Client: The target is single-stranded DNA-binding protein from Bacteroidota: MSTLRNKVQLVGHLGNDPLIKTTSTGTNYSVLRLATNDLFKNKAGEWVEEVQWHTLVVWGNQNNTIEKKCQRGTKLMVEGKLTYRNYENADGVKQYVTEIKVDNFMVLSESNGAKEDSPKLPDETEDDLPF

The starting minibinder is: MTPEDAMQTLRELKRVIREKTADLRRAIRNGDSAAEIRQIANTVAMAKGLFRMWMDKYEMLKEMAQ

In silico complex, binder last:
């Protein structure tokens, strides 16, 4: 019964301009692609960065904010649930889909791409940050 | 991404924490519905959890830069 049993939290950037759709019963929804940067060690033991793509599904009135504030490149923080479904395509081949049903999100920055400010913060002794 | 990119995300998350904490206090003071108050509190909790995880990411990125 805890929300912690199925919870995903992500920070990333939208890969597409949102398209808001409406079901036959009048419910708004959108499907978004969110890119996150992940770190892993390769076979040589070197740290490498890999972009991971996540499919987000947003239902209902949250799409008002999506329409007003979001575009390709918008940075979001997202919370939701992992969902798994499958279906057979026209060729009879089973297709597996992993989606995140979005429960909550916030825009962290708009889509103009991060313009890198002068770095003064990689220093461990930078104490002017609000921690 | 760079350590600076991660630090920018930390600044953004801290801003959200500050703003939404103020929103939460105002919603309580104004007697907004329990559902509205819970939603704001959940947003604060989400941003705080992400902030902690991004601190770890920032530290890892600094180690990689060596």
């Amino acid at each position: 019964m805890s929300t912690l049993r199925n919870k995903v939290q992500l920070v990333g950037h939208l890969g597409n301009d949102p398209l808001i759709k409406t079901t036959s019963t009048g419910t708004n929804y959108s499907v978004l692609r969110l890119a996150t940067n992940d770190l892993f060690k390769n076979k040589a033991g070197e740290w490498v960065e890999e972009v991971q793509w996540h499919t987000l599904v947003v239902w209902g009135n949250q799409n008002n904010t999506i329409e007003k504030k979001c575009q390709r490149g918008t940075k979001l923080m997202v919370e939701g649930k992992l969902t798994y479904r499958n279906y057979e395509n026209a060729d009879g081949v089973k297709q597996y889909v992993t989606e995140i049903k979005v429960d909550n999100f916030m825009v962290l920055s708009e889509s103009n791409g991060a313009k890198e400010d002068s770095p003064k913060l990689p220093d461990e002794t930078e104490d002017d940050l609000p921690f | 991404m760079t350590p600076e990119d991660a630090m920018q995300t930390l600044r953004e998350l801290k801003r959200v924490i500050r703003e939404k904490t103020a929103d939460l206090r105002r919603a309580i003071r104004n007697g907004d519905s329990a559902a509205e108050i819970r939603q704001i509190a959940n947003t604060v909790a989400m941003a705080k959890g992400l902030f902690r995880m991004w601190m770890d990411k920032y530290e890892m990125l600094k180690e990689m830069a060596q």

Consultant: All structures and binding effects here are computed predictions, with no experimental test behind them.

Client: Does changing binder Trp54 to Phe and Ala65 to Gln undermine what the starting design does well?

Consultant: No, the variant is predicted to keep pace. On the binder's second helix, Phe54 rests against target Val11 just as Trp did, so a smaller ring seems sufficient. Position 65 has no lasting target contact either way. The binder shifts, and its Lys57 trades a hydrogen bond to the target's Asn37 backbone for a salt bridge with neighboring Asp38. The starting design remains the reference, the one to beat.

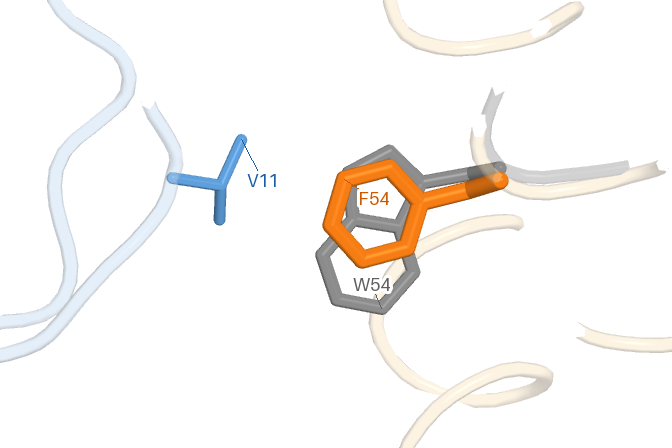
Binder Trp54 to Phe is shown with target Val11, the old side chain in gray, the new in orange and the target in blue. Throughout, dashed lines are the polar contacts of just the one model drawn; a bond that most other predictions lack is treated as absent in the text.

Client: Is the Leu50 to Lys variant an improvement over the reference?

Consultant: No, it's a large predicted step backward. Binder Leu50 nestles against target Gln9, Val11 and Met77, whereas the Lys variant cannot be placed reliably. Burying a charge on these largely nonpolar strand residues is probably costly.

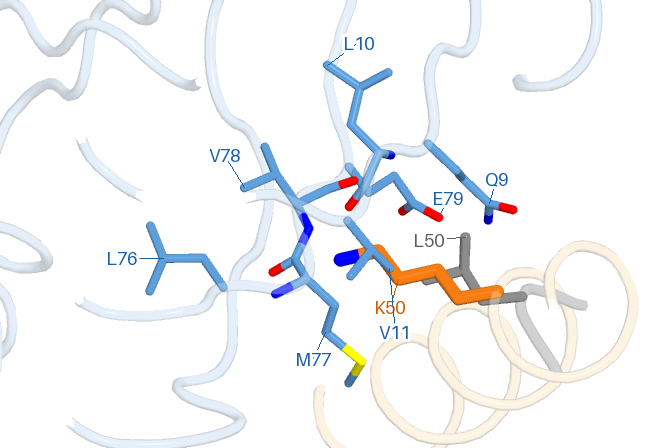
Binder Leu50 to Lys is overlaid on the earlier pose, with target residues including Gln9, Val11 and Met77.

Client: Can the Leu10 to Ile variant out-bind the reference?

Consultant: No, it ties in the predictions. Neither side chain at this first-helix position holds steadily onto the target, and the two are alike in size and greasiness. Leu stays.

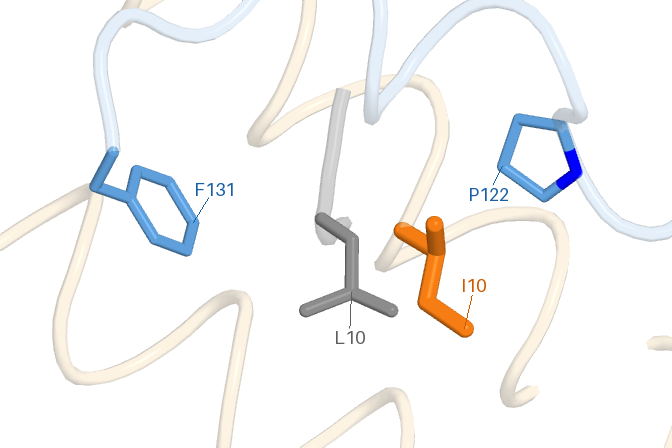
Binder Leu10 to Ile is shown with target Pro122 and Phe131.

Client: Does Arg18 to Glu undermine the reference?

Consultant: No, modeled binding keeps pace. Neither residue has a consistent target partner, which may be why reversing the charge is tolerated. The binder does move, and its Leu50 loses touch with target Gln9. The edit isn't kept.

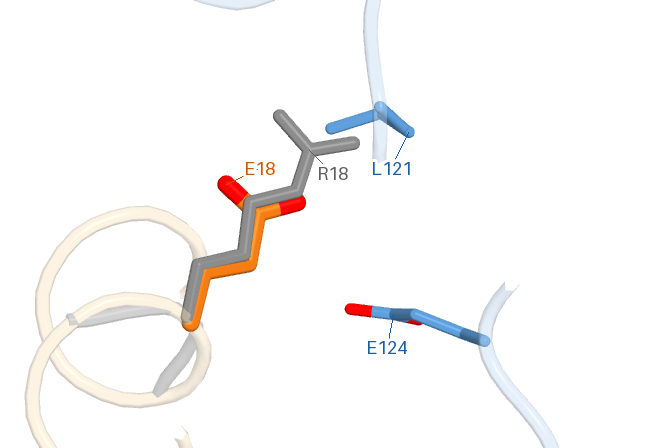
Binder Arg18 to Glu is shown with target Leu121 and Glu124, the old binder overlaid on the new pose.

Client: Is Thr9 to Asp an improvement?

Consultant: No, predicted binding is far worse. Thr9, on the binder's first helix, both hydrogen-bonds to target Lys75 and lies snugly against it. With Asp, no convincing bound arrangement emerges. An acid beside a lysine sounds attractive, but charge apparently cannot replace the fit of threonine.

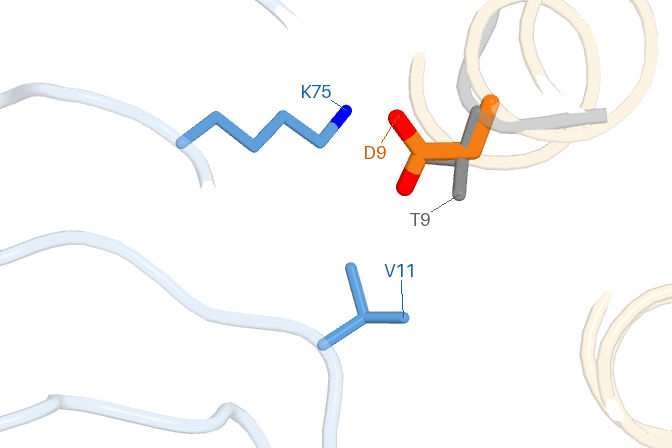
Binder Thr9 to Asp is overlaid on the earlier pose, with target Val11 and Lys75.

Client: Can a variant with Phe51 to Trp and Tyr58 to Phe out-bind the reference?

Consultant: No, a tie is expected. Binder Phe51 touches Phe131 at the end of the target's tail, a contact Trp gives up as the binder shifts. Position 58 has no stable partner as Tyr or Phe. The separate effects are unknown, and neither edit is carried forward.

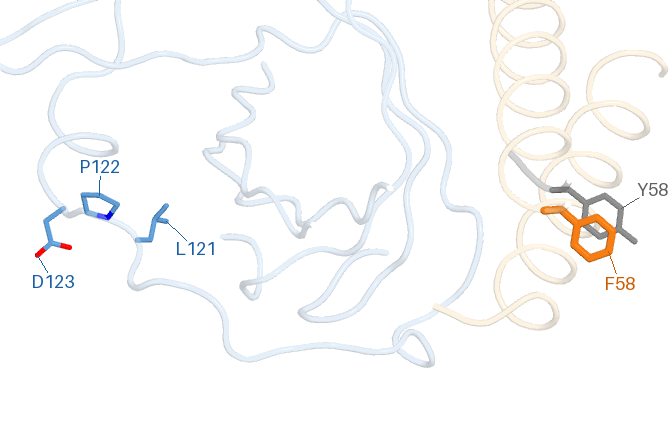
Binder Tyr58 to Phe is shown with target Leu121, Pro122 and Asp123.

Client: Does Tyr58 to Arg undermine what the reference already does well?

Consultant: No, it's predicted to build on it. Like Tyr, Arg58 on the second helix makes no persistent target contact, though adjacent binder Lys57 now leans on target Leu39. A positive charge might suit the target's acidic tail, but the contacts don't establish the cause. This variant becomes the reference.

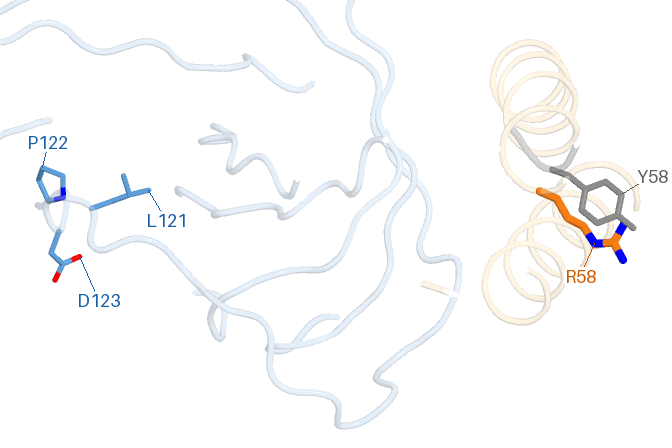
Binder Tyr58 to Arg is shown with target Leu121, Pro122 and Asp123.

Client: Is Lys57 to Tyr an improvement over that new reference?

Consultant: No, it's a major setback in predicted binding. Binder Lys57 hydrogen-bonds to the backbone of target Asn37 and lies along target Leu39, while the Tyr variant has no trustworthy placement. A rigid ring probably cannot mimic a flexible chain with a charged tip.

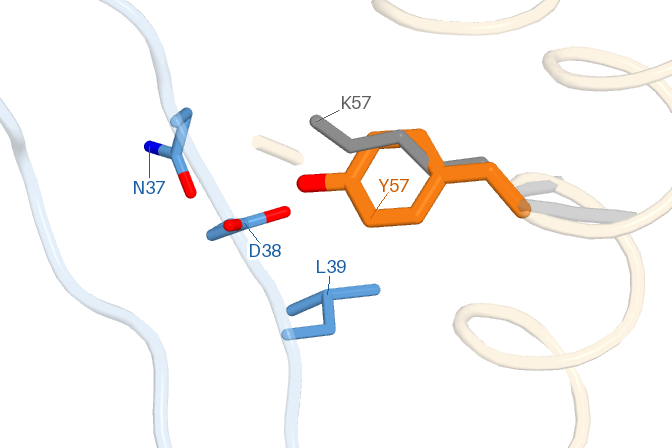
Binder Lys57 to Tyr is overlaid on the earlier pose, with target Asn37, Asp38 and Leu39.

Client: Can the Gly49 to Ser variant out-bind the reference?

Consultant: Yes, the predictions say it can. Gly49 on the binder's second helix has no side chain to offer, whereas Ser hydrogen-bonds to target Gln9. Binder Val16 also gains contact with target Met106, and binder Met46 with target Val78. The new bond plausibly helps, and replacing glycine may steady the helix. Ser49 joins Arg58 in the reference.

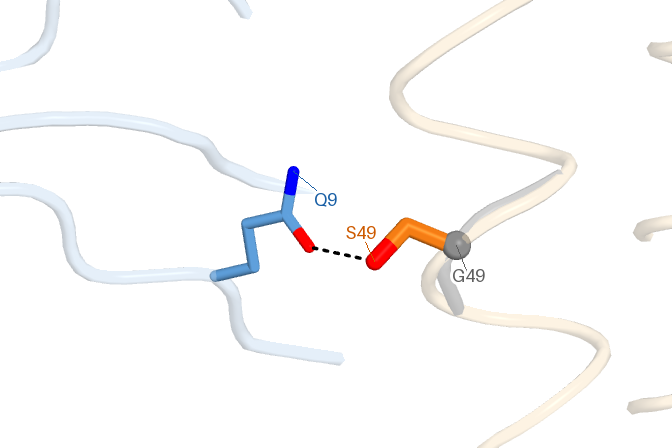
Binder Gly49 to Ser is shown with target Gln9, the old binder overlaid on the new pose.

Client: Does Lys57 to Trp undermine the reference?

Consultant: Yes, it severely undermines predicted binding. Trp settles against target Asp38 but loses the hydrogen bond to the Asn37 backbone. Binder Met60 also lets go of target Leu39 and Trp47, though binder Met46 picks up target Phe105. Since Tyr also fares badly, this site seems to prefer slender, charged lysine over aromatic bulk.

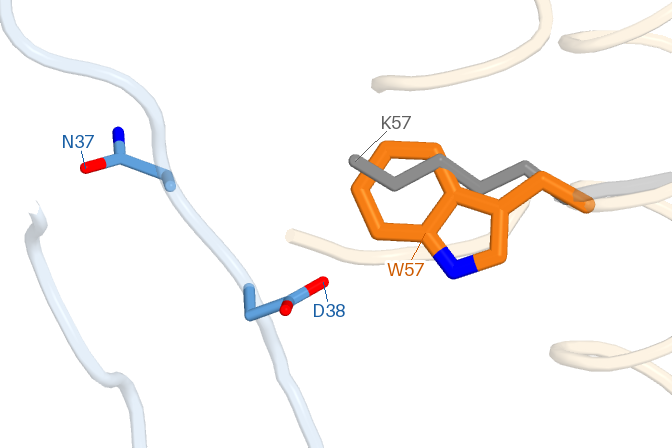
Binder Lys57 to Trp is shown with target Asn37 and Asp38, the old binder overlaid on the new pose.

Client: Is Glu12 to Ala an improvement?

Consultant: No, it's a computed step backward. Glu12 on the binder's first helix touches target Lys75 and Leu108 and forms a salt bridge with that lysine. Ala retains only the Leu108 contact. The binder shifts, and its Thr9 no longer presses against Lys75, so a looser hold on this target lysine is the likely cost.

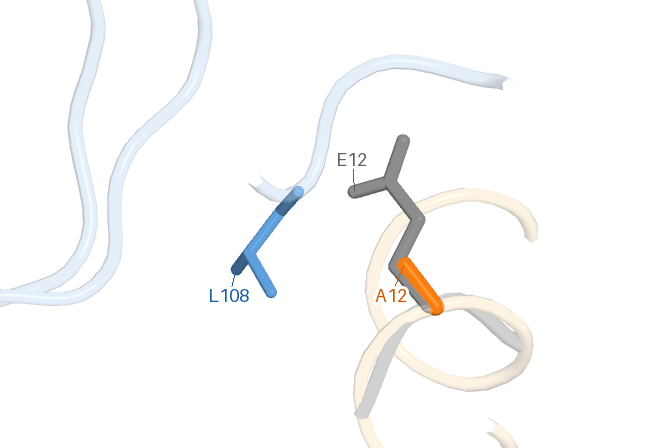
Binder Glu12 to Ala is shown with target Leu108, the old binder overlaid on the new pose.

Client: Can the Thr9 to Glu variant out-bind the reference?

Consultant: No, it's predicted to fall far short. Where Thr offers a hydrogen bond and close packing with target Lys75, Glu leaves the binder without a dependable docking position. Its longer reach doesn't solve the problem seen with Asp, again suggesting that shape matters more here than opposite charge.

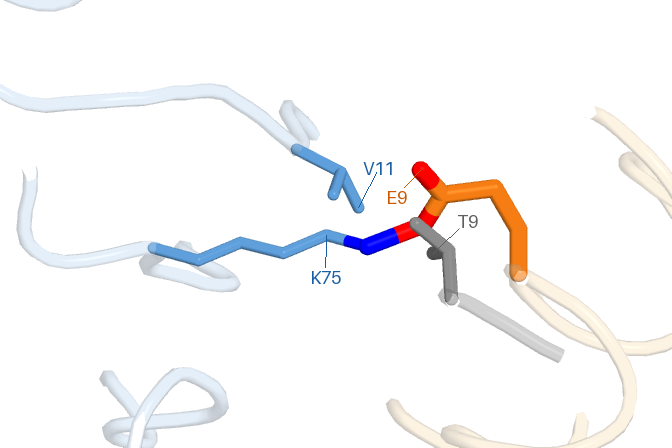
Binder Thr9 to Glu is shown with target Val11 and Lys75.

Client: Does Leu13 to Ala undermine what the reference does well?

Consultant: Yes, and the expected loss is large. Binder Leu13 sits against target Leu108, which Ala only grazes. The binder repositions: its Met1 loses target Asn37 and Glu49, and its Thr9 loses packing with target Lys75. New contacts from binder Met46 and Ala47 around target Met106 don't compensate. Leucine's nonpolar bulk probably helps seat the first helix.

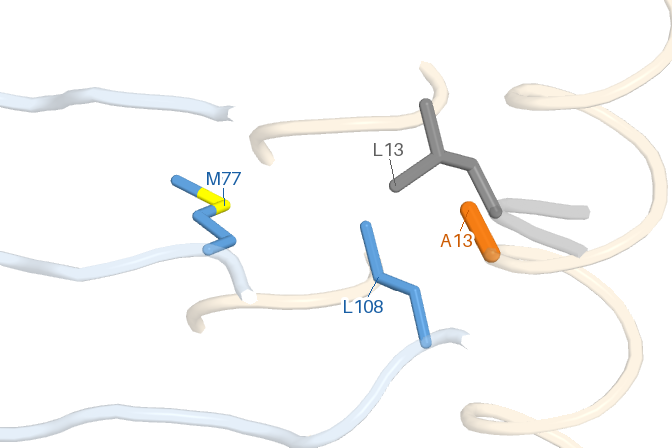
Binder Leu13 to Ala is shown with target Met77 and Leu108.

Client: Is the Leu10 to Phe variant an improvement?

Consultant: No, modeled binding takes a step backward. Neither residue steadily engages the target, yet the pose changes. Binder Lys57 swaps its bond to target Asn37 for a salt bridge with Asp38, binder Leu61 leaves target Leu39, and binder Met46 gains target Phe105. Given that Ile is tolerated, the larger ring may act indirectly by disturbing how the helices sit.

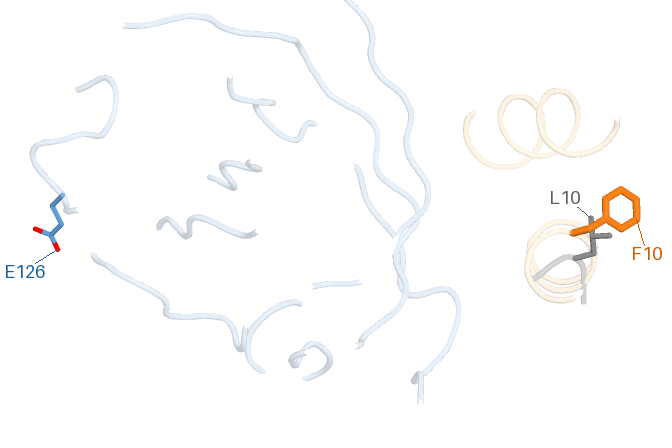
Binder Leu10 to Phe is shown with target Glu126.

Client: Can Ala47 to Arg together with Arg52 to Ala out-bind the reference?

Consultant: No, the pair falls far short in the predictions, with no credible complex. Binder Ala47 lies against target Met77, while binder Arg52 has no regular target partner. Crowding a long, charged residue into alanine's place is a plausible cause, but the loss of Arg52 could also matter.

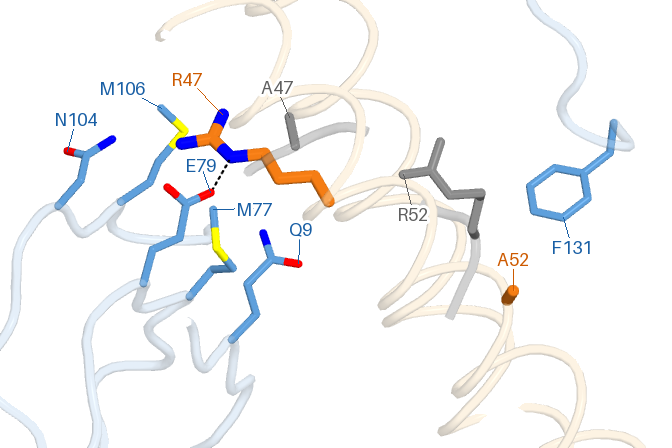
Binder Ala47 to Arg and Arg52 to Ala are shown with target residues including Met77, Glu79 and Met106.

Client: Do Lys14 to Tyr and Thr43 to Leu undermine the reference?

Consultant: No, together they're predicted to build on it. On the first helix, binder Lys14 touches target Leu129, whereas Tyr lies among Leu121, Pro122, Pro130 and Phe131 of the target's tail. Binder Met7 and Phe51 also gain target Leu121, and binder Arg15 gains target Pro119. On the second helix, Leu43 gives up threonine's hydrogen bond to target Asn104 and only brushes that area. A ring gathering the tail's nonpolar residues is an appealing explanation, but neither edit is seen alone. Both enter the reference.

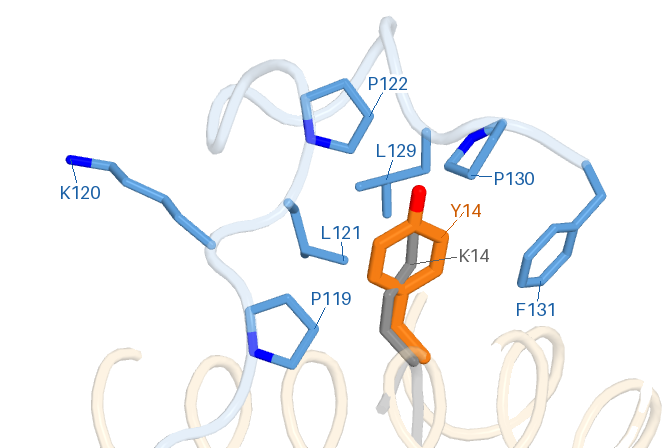
Binder Lys14 to Tyr is shown with target residues including Leu121, Pro122, Leu129, Pro130 and Phe131.

Client: Is Thr9 to Ser an improvement?

Consultant: No, it's a big step backward for predicted binding. Ser preserves the hydrogen bond to target Lys75 but loses the packing against it. Ser lacks only threonine's methyl group, so alongside Asp and Glu it suggests that the compact, branched shape is what counts.

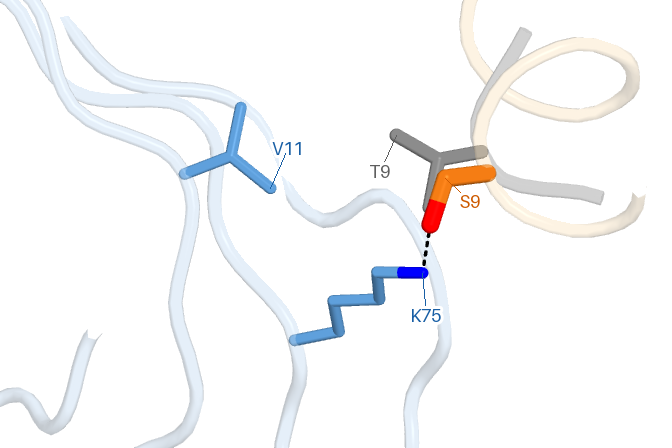
Binder Thr9 to Ser is shown with target Val11 and Lys75.

Client: Can a variant with Tyr14 to Phe and Arg58 to Ser out-bind the reference?

Consultant: No, it's expected to fall short. Phe14 maintains none of tyrosine's contacts with the target's tail, and Ser58 loses arginine's faint touch on target Glu124 and Glu126. Binder Met7, Arg15 and Ile17 also part from target Leu121, Pro119 and Phe131, respectively. The missing hydroxyl, the missing charge or both could be responsible. Neither edit is kept.

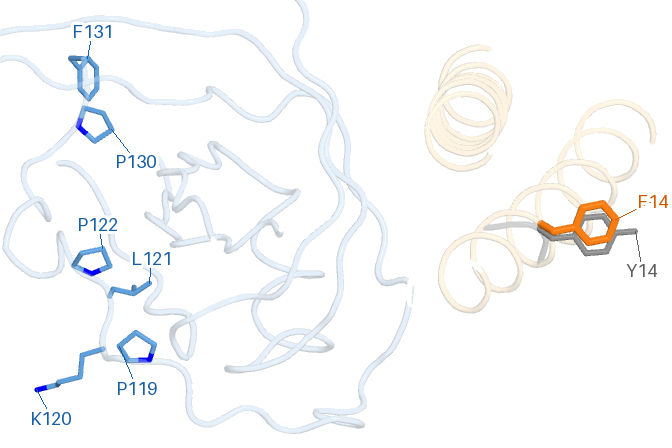
Binder Tyr14 to Phe is shown with target residues including Pro119, Leu121, Pro122, Pro130 and Phe131.

Client: Which design comes out best overall?

Consultant: The one carrying Tyr58 to Arg, Gly49 to Ser, Lys14 to Tyr and Thr43 to Leu. It is predicted to bind far better than the start, with a confidently modeled interface.

Its sequence is: MTPEDAMQTLRELYRVIREKTADLRRAIRNGDSAAEIRQIANLVAMAKSLFRMWMDKREMLKEMAQ

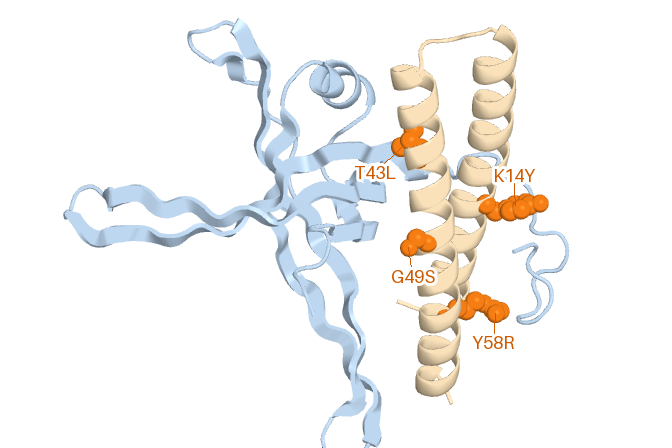
The whole final complex has the target in pale blue and the binder in pale orange, with side chains that differ from the start as orange spheres.

Client: So what does this target want from a binder?

Consultant: The predictions favor a nonpolar face against the target's strands: binder Leu50 on target Val11 and Met77, Leu13 on target Leu108, and probably a small residue at binder position 47. Either Trp or Phe appears to serve at binder position 54.

Around that face, they favor closely fitted polar side chains: binder Thr9 and Glu12 at target Lys75, Ser49 at target Gln9, and Lys57 at the target's Asn37 backbone. Toward the target's tail, they favor binder Tyr14 with Arg58, although Tyr14's contribution is never isolated.

In the binder, they argue against a charge at 50, aromatic bulk at 10 or 57, trimming 12 or 13 to alanine, and replacing Thr9 with an acid or even with serine.